Researcher: How does a helical binder grip a surface where acidic side chains, threonines and exposed backbone lie among aromatic rings? That is the problem at this site on a Rieske domain-containing protein from Phycisphaerales, and the candidate is a 90-residue minibinder.

The target sequence is: MANWHPTVDENELSEDTPQAVTVEGESIVLCKVKDQVTAFINSCPHAGLPLDSGDVTDGVLTCPFHGYTFNVCTGKNTTFETDPALKQFPVRIVDGKVEVQVEE

The starting design is: QSFRAAGRALLRLQKAQYDALSDPAKREDAAESYDLYRRMMEQQKGEPPERERRIRFAQLRQGLKVMKLLAERPDPEVDRHIRELERLLQ

Modelled complex:
Amino acid sequence: MANWHPTVDENELSEDTPQAVTVEGESIVLCKVKDQVTAFINSCPHAGLPLDSGDVTDGVLTCPFHGYTFNVCTGKNTTFETDPALKQFPVRIVDGKVEVQVEE
Amino acid sequence: QSFRAAGRALLRLQKAQYDALSDPAKREDAAESYDLYRRMMEQQKGEPPERERRIRFAQLRQGLKVMKLLAERPDPEVDRHIRELERLLQ
């Protein structure tokens, strides 16, 4: 069963600034790009290391450990098309809070 | 500013740092970083299109940052390669 979970206030998110949250034991990165909030797994598919200290430029996150790049809105690897993508999570805004949908 | 010249300078820095490191885990990290950027350089035959330049240079700056973070002690050869790459990234 997938349920919606409140996280942070939308106001706590800055443009192009990743922020990690924990939802049901899952580490998830929230990122605001052009006023839209996206959510993706806080684990680089290559080595499993966290992504939340990575640079975001023009909606593209650069992994802070090895420099892989990902489109934060689609999760696609933008350096090597055939490499694994980031797992995305559904997001909605309810009463100013960012809610993320996670399987329980 | 040439992406390919800076990329080659990063590869040289990565080899110099690998040679300077003693911790096996750090040596492995340097080698993995080298392999990623080598693959990227092989795929990007020429200069990146204008729309991609900011991202590609951000990747190179991240590679430089990682090499600096791995440093165990000052090393003149590594420092020379850092300065070369920094000049190319301006």

Modeller: It has to cover the rings while giving buried polar groups new hydrogen-bond partners. Binder helix 2 lies against target H66, G67, Y68, T79 and F80, while helix 3 runs from target T57 and D58 across to P64 and F65. Every structure and outcome here is computed by structure prediction, with no binding measured. Each variant is built on and compared with the baseline, the best design so far.

Researcher: What do Q43R in binder helix 2 and Q44Y in the adjoining loop do?

Modeller: Together they are predicted to stabilize the complex, and both enter the baseline. R43 keeps the glutamine's packing against target F80 and adds a hydrogen bond to the target's T79 backbone. Position 44 has no steady contact before or after. Elsewhere, binder D29, Y37 and A58 pick up target H66, G67 and T57 respectively, while binder R39 loses its salt bridge to target D83. Arginine's reach may help, but neither replacement is tested alone.

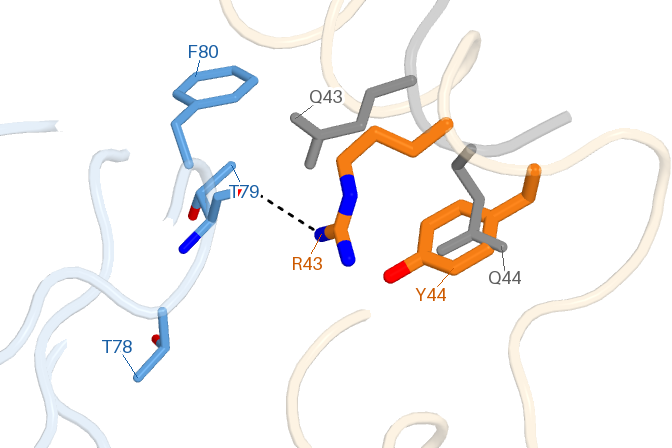
Q43R and Q44Y near target T78, T79 and F80, with old side chains gray, new ones orange and target residues blue. These views use one predicted model apiece and draw its polar contacts as dashes; the text goes by what most predictions agree on, which may be fewer bonds.

Researcher: What about S33F in helix 2 with Q62L in helix 3?

Modeller: That variant is expected to be a much weaker binder, with no reliable placement on the target. In the baseline, S33 hydrogen-bonds to the backbone of target F65, and Q62 rests against target T62 and P64. Phenylalanine adds bulk and removes the hydroxyl, while leucine removes an amide, so either could contribute.

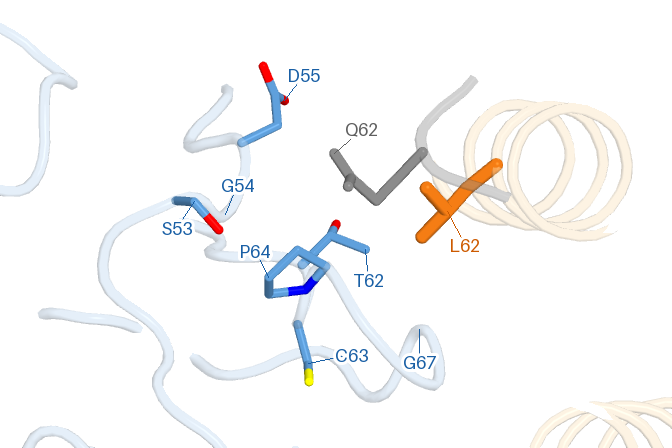
Q62L beside target D55, T62 and P64.

Researcher: And A58L with Q59V, both in helix 3?

Modeller: They are predicted to destabilize the complex greatly, leaving its arrangement uncertain. A58 sits against target T57. Q59 lies on target T69 and hydrogen-bonds to the target's G67 backbone and T79. A valine side chain cannot make those bonds, and leucine may crowd the alanine's space, but the effects cannot be separated here.

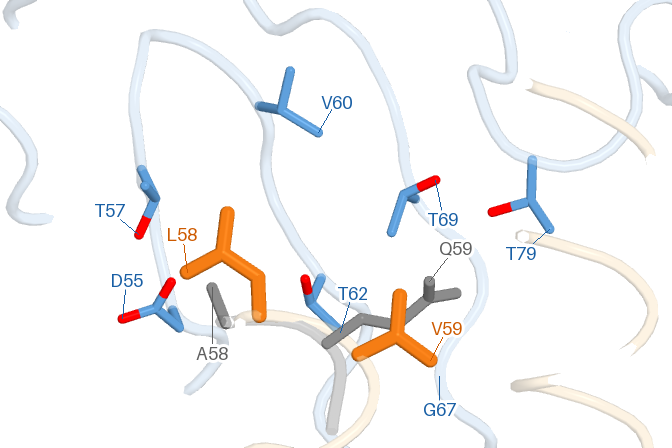
A58L and Q59V laid onto the baseline pose, near target T57, G67, T69 and T79.

Researcher: How does L36R in helix 2 fare?

Modeller: A much weaker binder is expected. L36 packs against target G67 and Y68, whereas the arginine variant has no dependable bound position. Glycine lets a neighbor come right up to the backbone, and a charge pressed between that backbone and a ring would probably be poorly solvated.

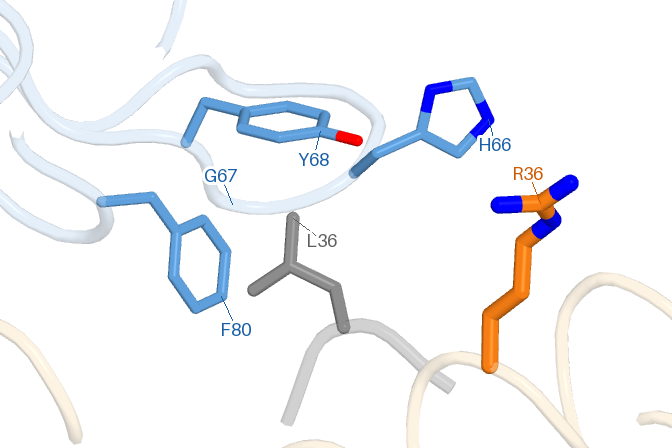
L36R overlaid on the baseline pose, with target G67, Y68 and F80.

Researcher: What happens with R54A in helix 3?

Modeller: It is predicted to destabilize the complex severely. R54 lies along target T57 and D58 and forms a salt bridge with the latter. Alanine has neither the reach nor the charge, which may be why no convincing docking emerges.

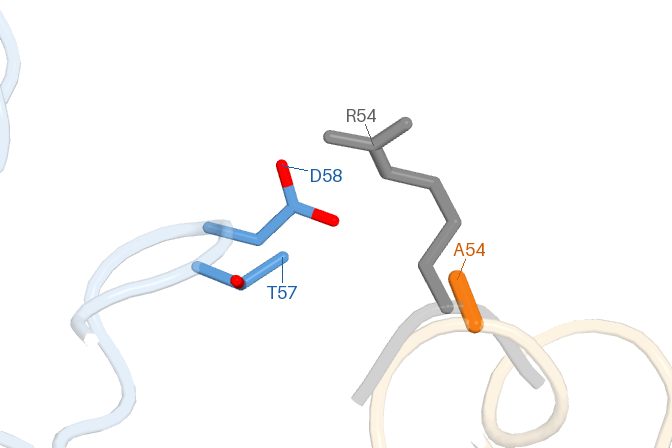
R54A next to target T57 and D58.

Researcher: What if helix 3 carries R54H and Q62R?

Modeller: This variant is expected to be a weaker binder. H54 touches and hydrogen-bonds to target D58, but gives up the salt bridge and the contact with target T57. R62 stays on target T62 and P64 and adds a salt bridge to target D55. Binder R39 regains target D83, while binder A58 leaves target T57. New charge pairs evidently need not improve a design, though which replacement costs more is unclear.

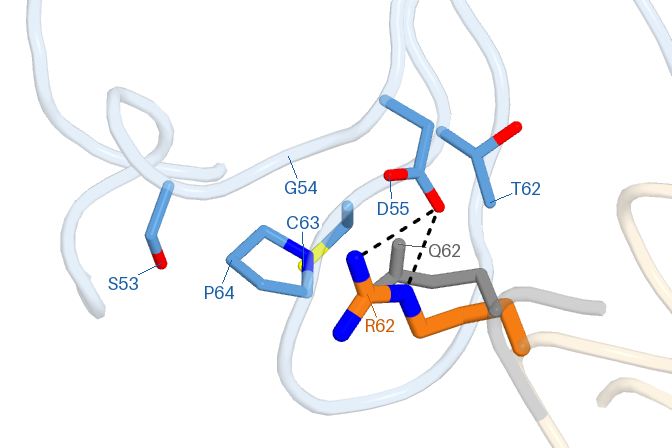
Q62R among target D55, T62 and P64.

Researcher: How about D29Y in helix 2 with Q59E in helix 3?

Modeller: The pair is predicted to destabilize the complex greatly, and its geometry cannot be trusted. Tyrosine replaces the carboxylate that hydrogen-bonds to target H66. Glutamate keeps glutamine's shape but lacks its amide donor, so it plausibly cannot satisfy the backbone of target G67. Either change may be responsible.

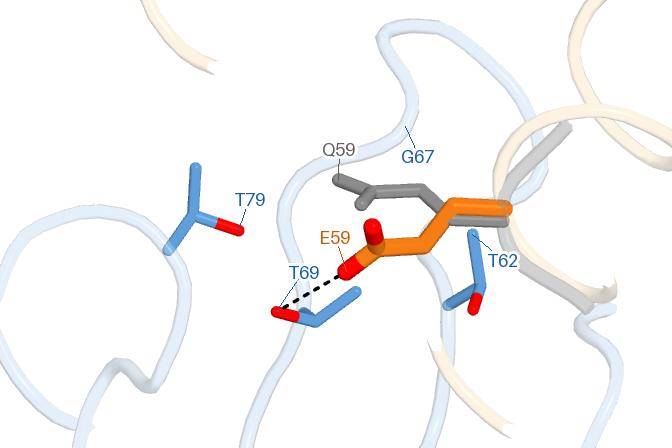
Q59E with target T62, G67, T69 and T79.

Researcher: What does an aromatic replacement, R54Y, do?

Modeller: It is expected to give a much weaker binder, without a well-defined binding mode. Tyrosine is large and can donate a hydrogen bond, but cannot form arginine's salt bridge with target D58. Size alone does not seem to be enough here.

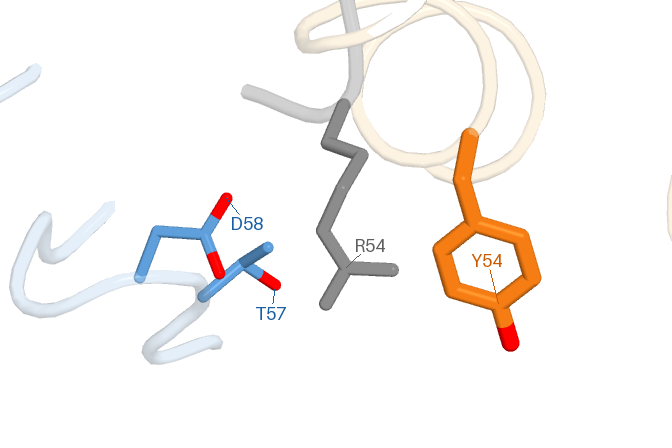
R54Y laid onto the baseline pose beside target T57 and D58.

Researcher: And D29S in helix 2?

Modeller: The predicted stability is essentially unchanged, so the baseline keeps D29. Serine only grazes target H66, where aspartate makes a hydrogen bond. Binder E32 also comes off that histidine, and binder A58 off target T57. These contacts therefore look dispensable.

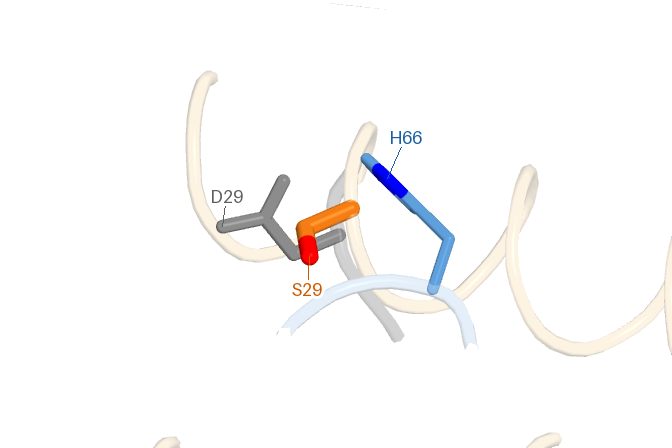
D29S facing target H66.

Researcher: What comes of R56N with Q59T in helix 3?

Modeller: A far weaker binder is expected, with no settled position on the target. R56 hydrogen-bonds to the backbone of target T78, and Q59 spans target G67 and T79. Both replacements are polar but shorter, so either may fall short of its partners.

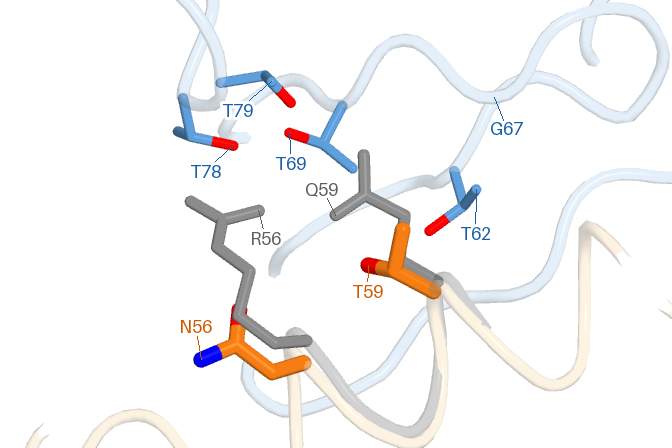
R56N and Q59T superimposed on the baseline pose, near target G67, T69, T78 and T79.

Researcher: What about Q59R alone?

Modeller: By itself it is predicted to destabilize the complex greatly, and no new contacts can be assigned reliably. Arginine can donate hydrogen bonds, but it is longer than glutamine and charged, and its side chain accepts none. The space between target G67, T69 and T79 may not accommodate that.

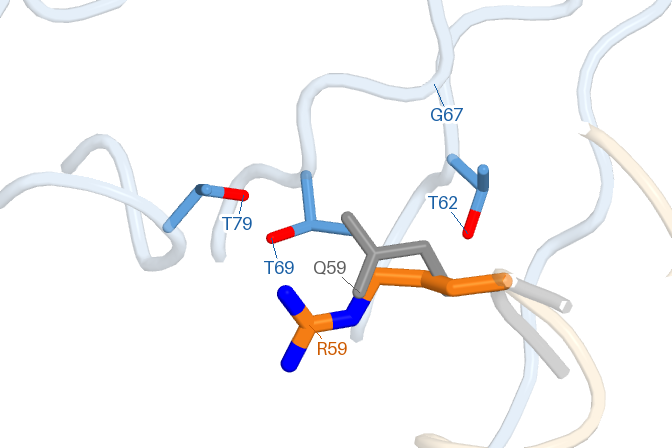
Q59R amid target T62, G67, T69 and T79.

Researcher: And Q59Y?

Modeller: This too is expected to be a much weaker binder, with uncertain placement. Tyrosine is neutral, so charge cannot be the whole explanation at this position. Its rigid ring probably cannot reproduce the amide's bonds to target G67 and T79.

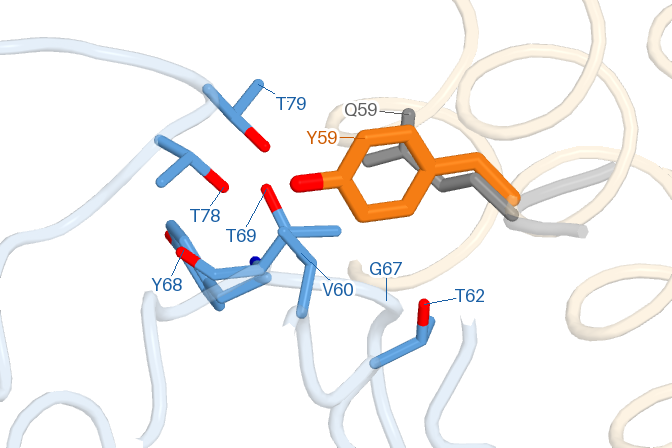
Q59Y laid onto the baseline pose among target G67, T69 and T79.

Researcher: How do E32S in helix 2 and R54E in helix 3 fare?

Modeller: They are predicted to destabilize the complex severely, yielding no credible bound structure. Serine shortens a side chain that leans on target H66. Glutamate puts a negative charge where arginine pairs with target D58. Repulsion would fit the other results at binder position 54, although the share due to E32S is unknown.

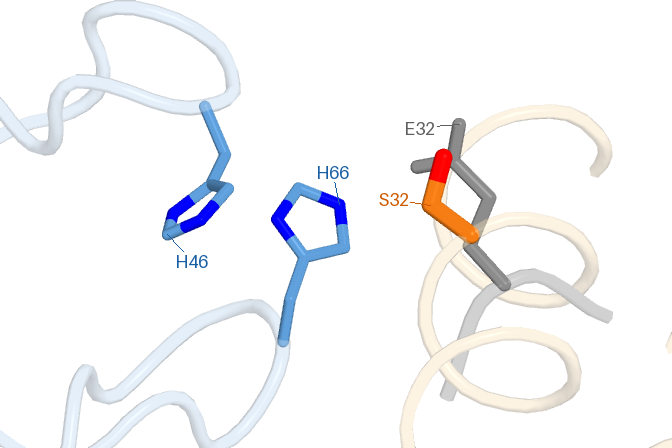
E32S near target H46 and H66.

Researcher: What does Q62L do on its own?

Modeller: A weaker binder is expected. Leucine keeps glutamine's contact with target P64 but loses target T62. Binder Y37 and A58 also leave target G67 and T57, although binder R39 regains target D83. The setback is smaller than with S33F included, suggesting that the phenylalanine adds harm in that pairing.

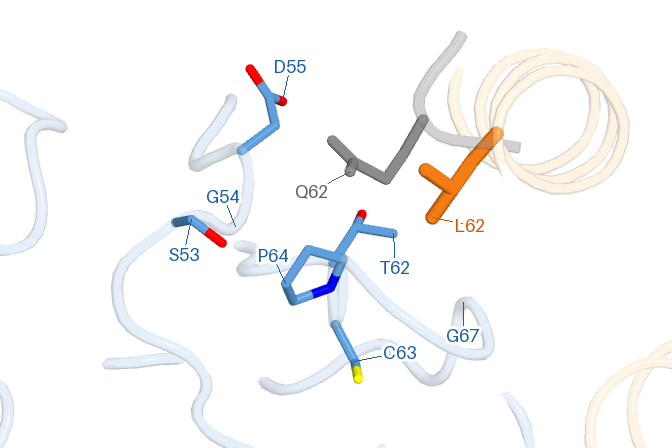
Q62L alongside target T62, P64 and G67.

Researcher: What about L36W in helix 2?

Modeller: It is predicted to destabilize the complex greatly, and the binder's position becomes unclear. Tryptophan is hydrophobic like leucine, but its broad, rigid ring may not fit against target G67 and Y68. Taken with L36R, this suggests that shape matters as well as polarity.

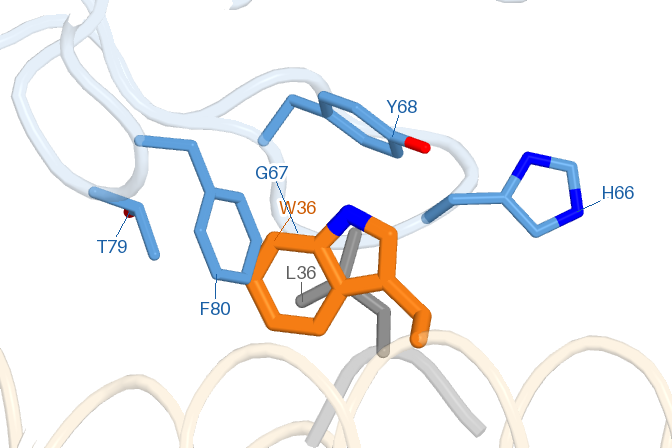
L36W with target G67, Y68 and F80.

Researcher: And Q59K in helix 3?

Modeller: The variant is expected to be a much weaker binder, lacking a dependable fit. Lysine is flexible, but its charged tip is a poor imitation of the amide linking target G67 and T79. Every replacement tried here is consistent with a need for glutamine's particular length and hydrogen-bond pattern.

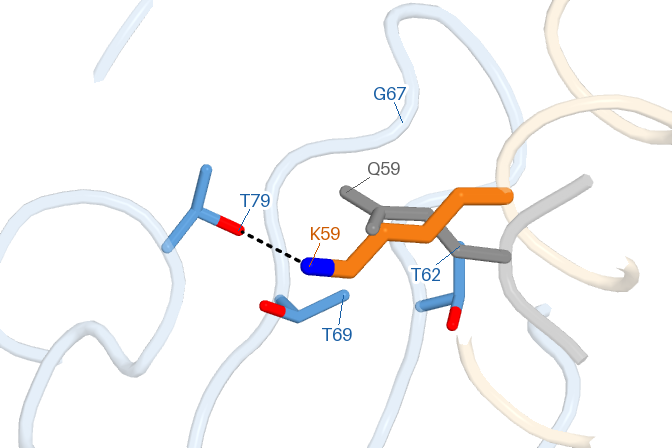
Q59K beside target T62, G67, T69 and T79.

Researcher: What is the effect of Y37S in helix 2?

Modeller: It is predicted to destabilize the complex. Tyrosine covers target G67, whereas serine makes no lasting contact, presumably because it is too short. Binder A58 also loses target T57. Binder L36 gains target F80 and binder R39 pairs with target D83, apparently without making up the difference.

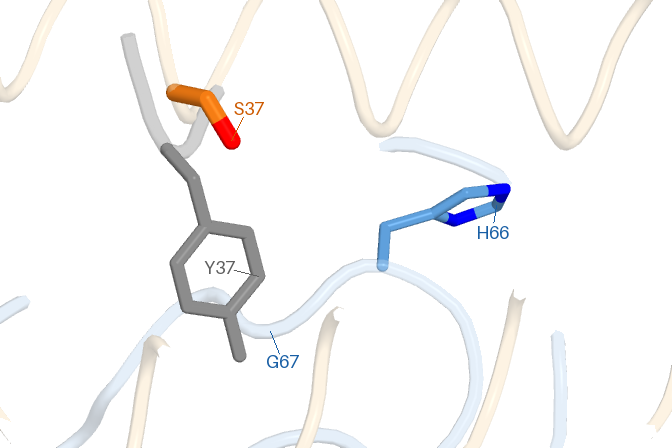
Y37S near target H66 and G67.

Researcher: How does the charge reversal R39E in helix 2 turn out?

Modeller: It is expected to make a weaker binder. Both side chains rest on target F80, but binder M40 loses target T79 and binder A58 loses target T57. Glutamate may be repelled by nearby target D83. That salt bridge is absent from the baseline model, however, so the direct contacts do not fully explain the result.

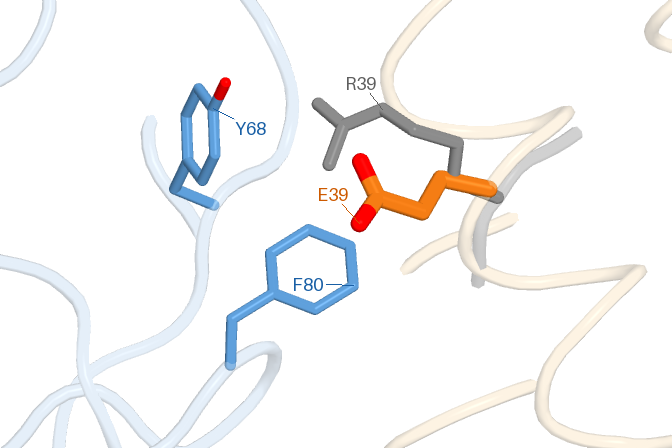
R39E next to target Y68 and F80.

Researcher: And L36M in helix 2?

Modeller: It is predicted to stabilize the complex greatly, and it joins the baseline. Methionine keeps leucine's contacts with target G67 and Y68 and also reaches target F80, although binder A58 loses target T57. Its unbranched, flexible, uncharged chain probably extends between the rings without tryptophan's bulk or arginine's charge.

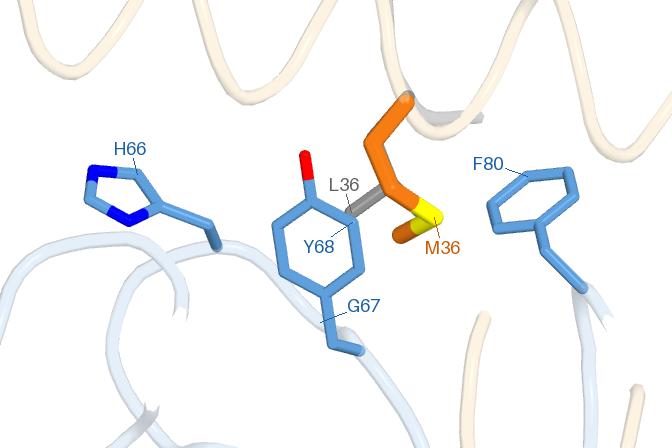
L36M among target H66, G67, Y68 and F80.

Researcher: Which design is best overall?

Modeller: The one carrying L36M, Q43R and Q44Y. It is expected to be a much stronger binder than the start, and its interface is modelled with confidence.

Its sequence is: QSFRAAGRALLRLQKAQYDALSDPAKREDAAESYDMYRRMMERYKGEPPERERRIRFAQLRQGLKVMKLLAERPDPEVDRHIRELERLLQ

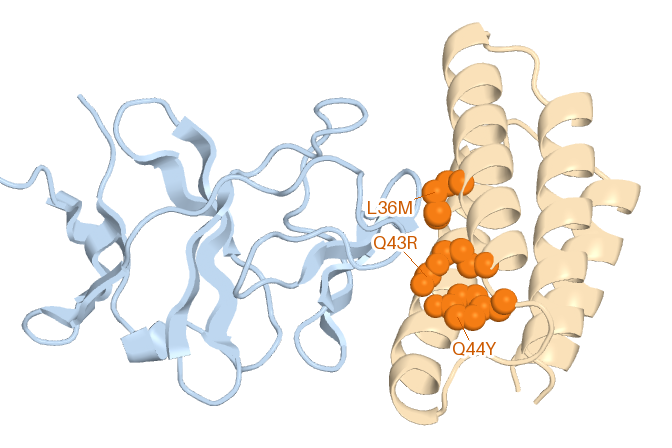
The whole final complex, with the target pale blue, the binder pale orange and the side chains from L36M, Q43R and Q44Y as orange spheres.

Researcher: So what does this target want from a binder?

Modeller: On binder helix 2, the predictions favor a slender hydrophobic residue, M36, against target G67, Y68 and F80, with Y37 also covering that glycine. Binder R39, M40 and R43 gather around target T79 and F80, and in the final model R39 also pairs with target D83. The support for R43 comes only in combination with Y44. A small polar side chain seems to suit binder position 33, while position 29 tolerates serine.

On helix 3, they favor the neutral amide of Q59 between target G67 and T79, the long positive R54 at target D58, and Q62 against target T62 and P64. They argue against replacing any of those three, putting a positive charge or a bulky ring at 36, trimming 37 to serine, or making 39 acidic.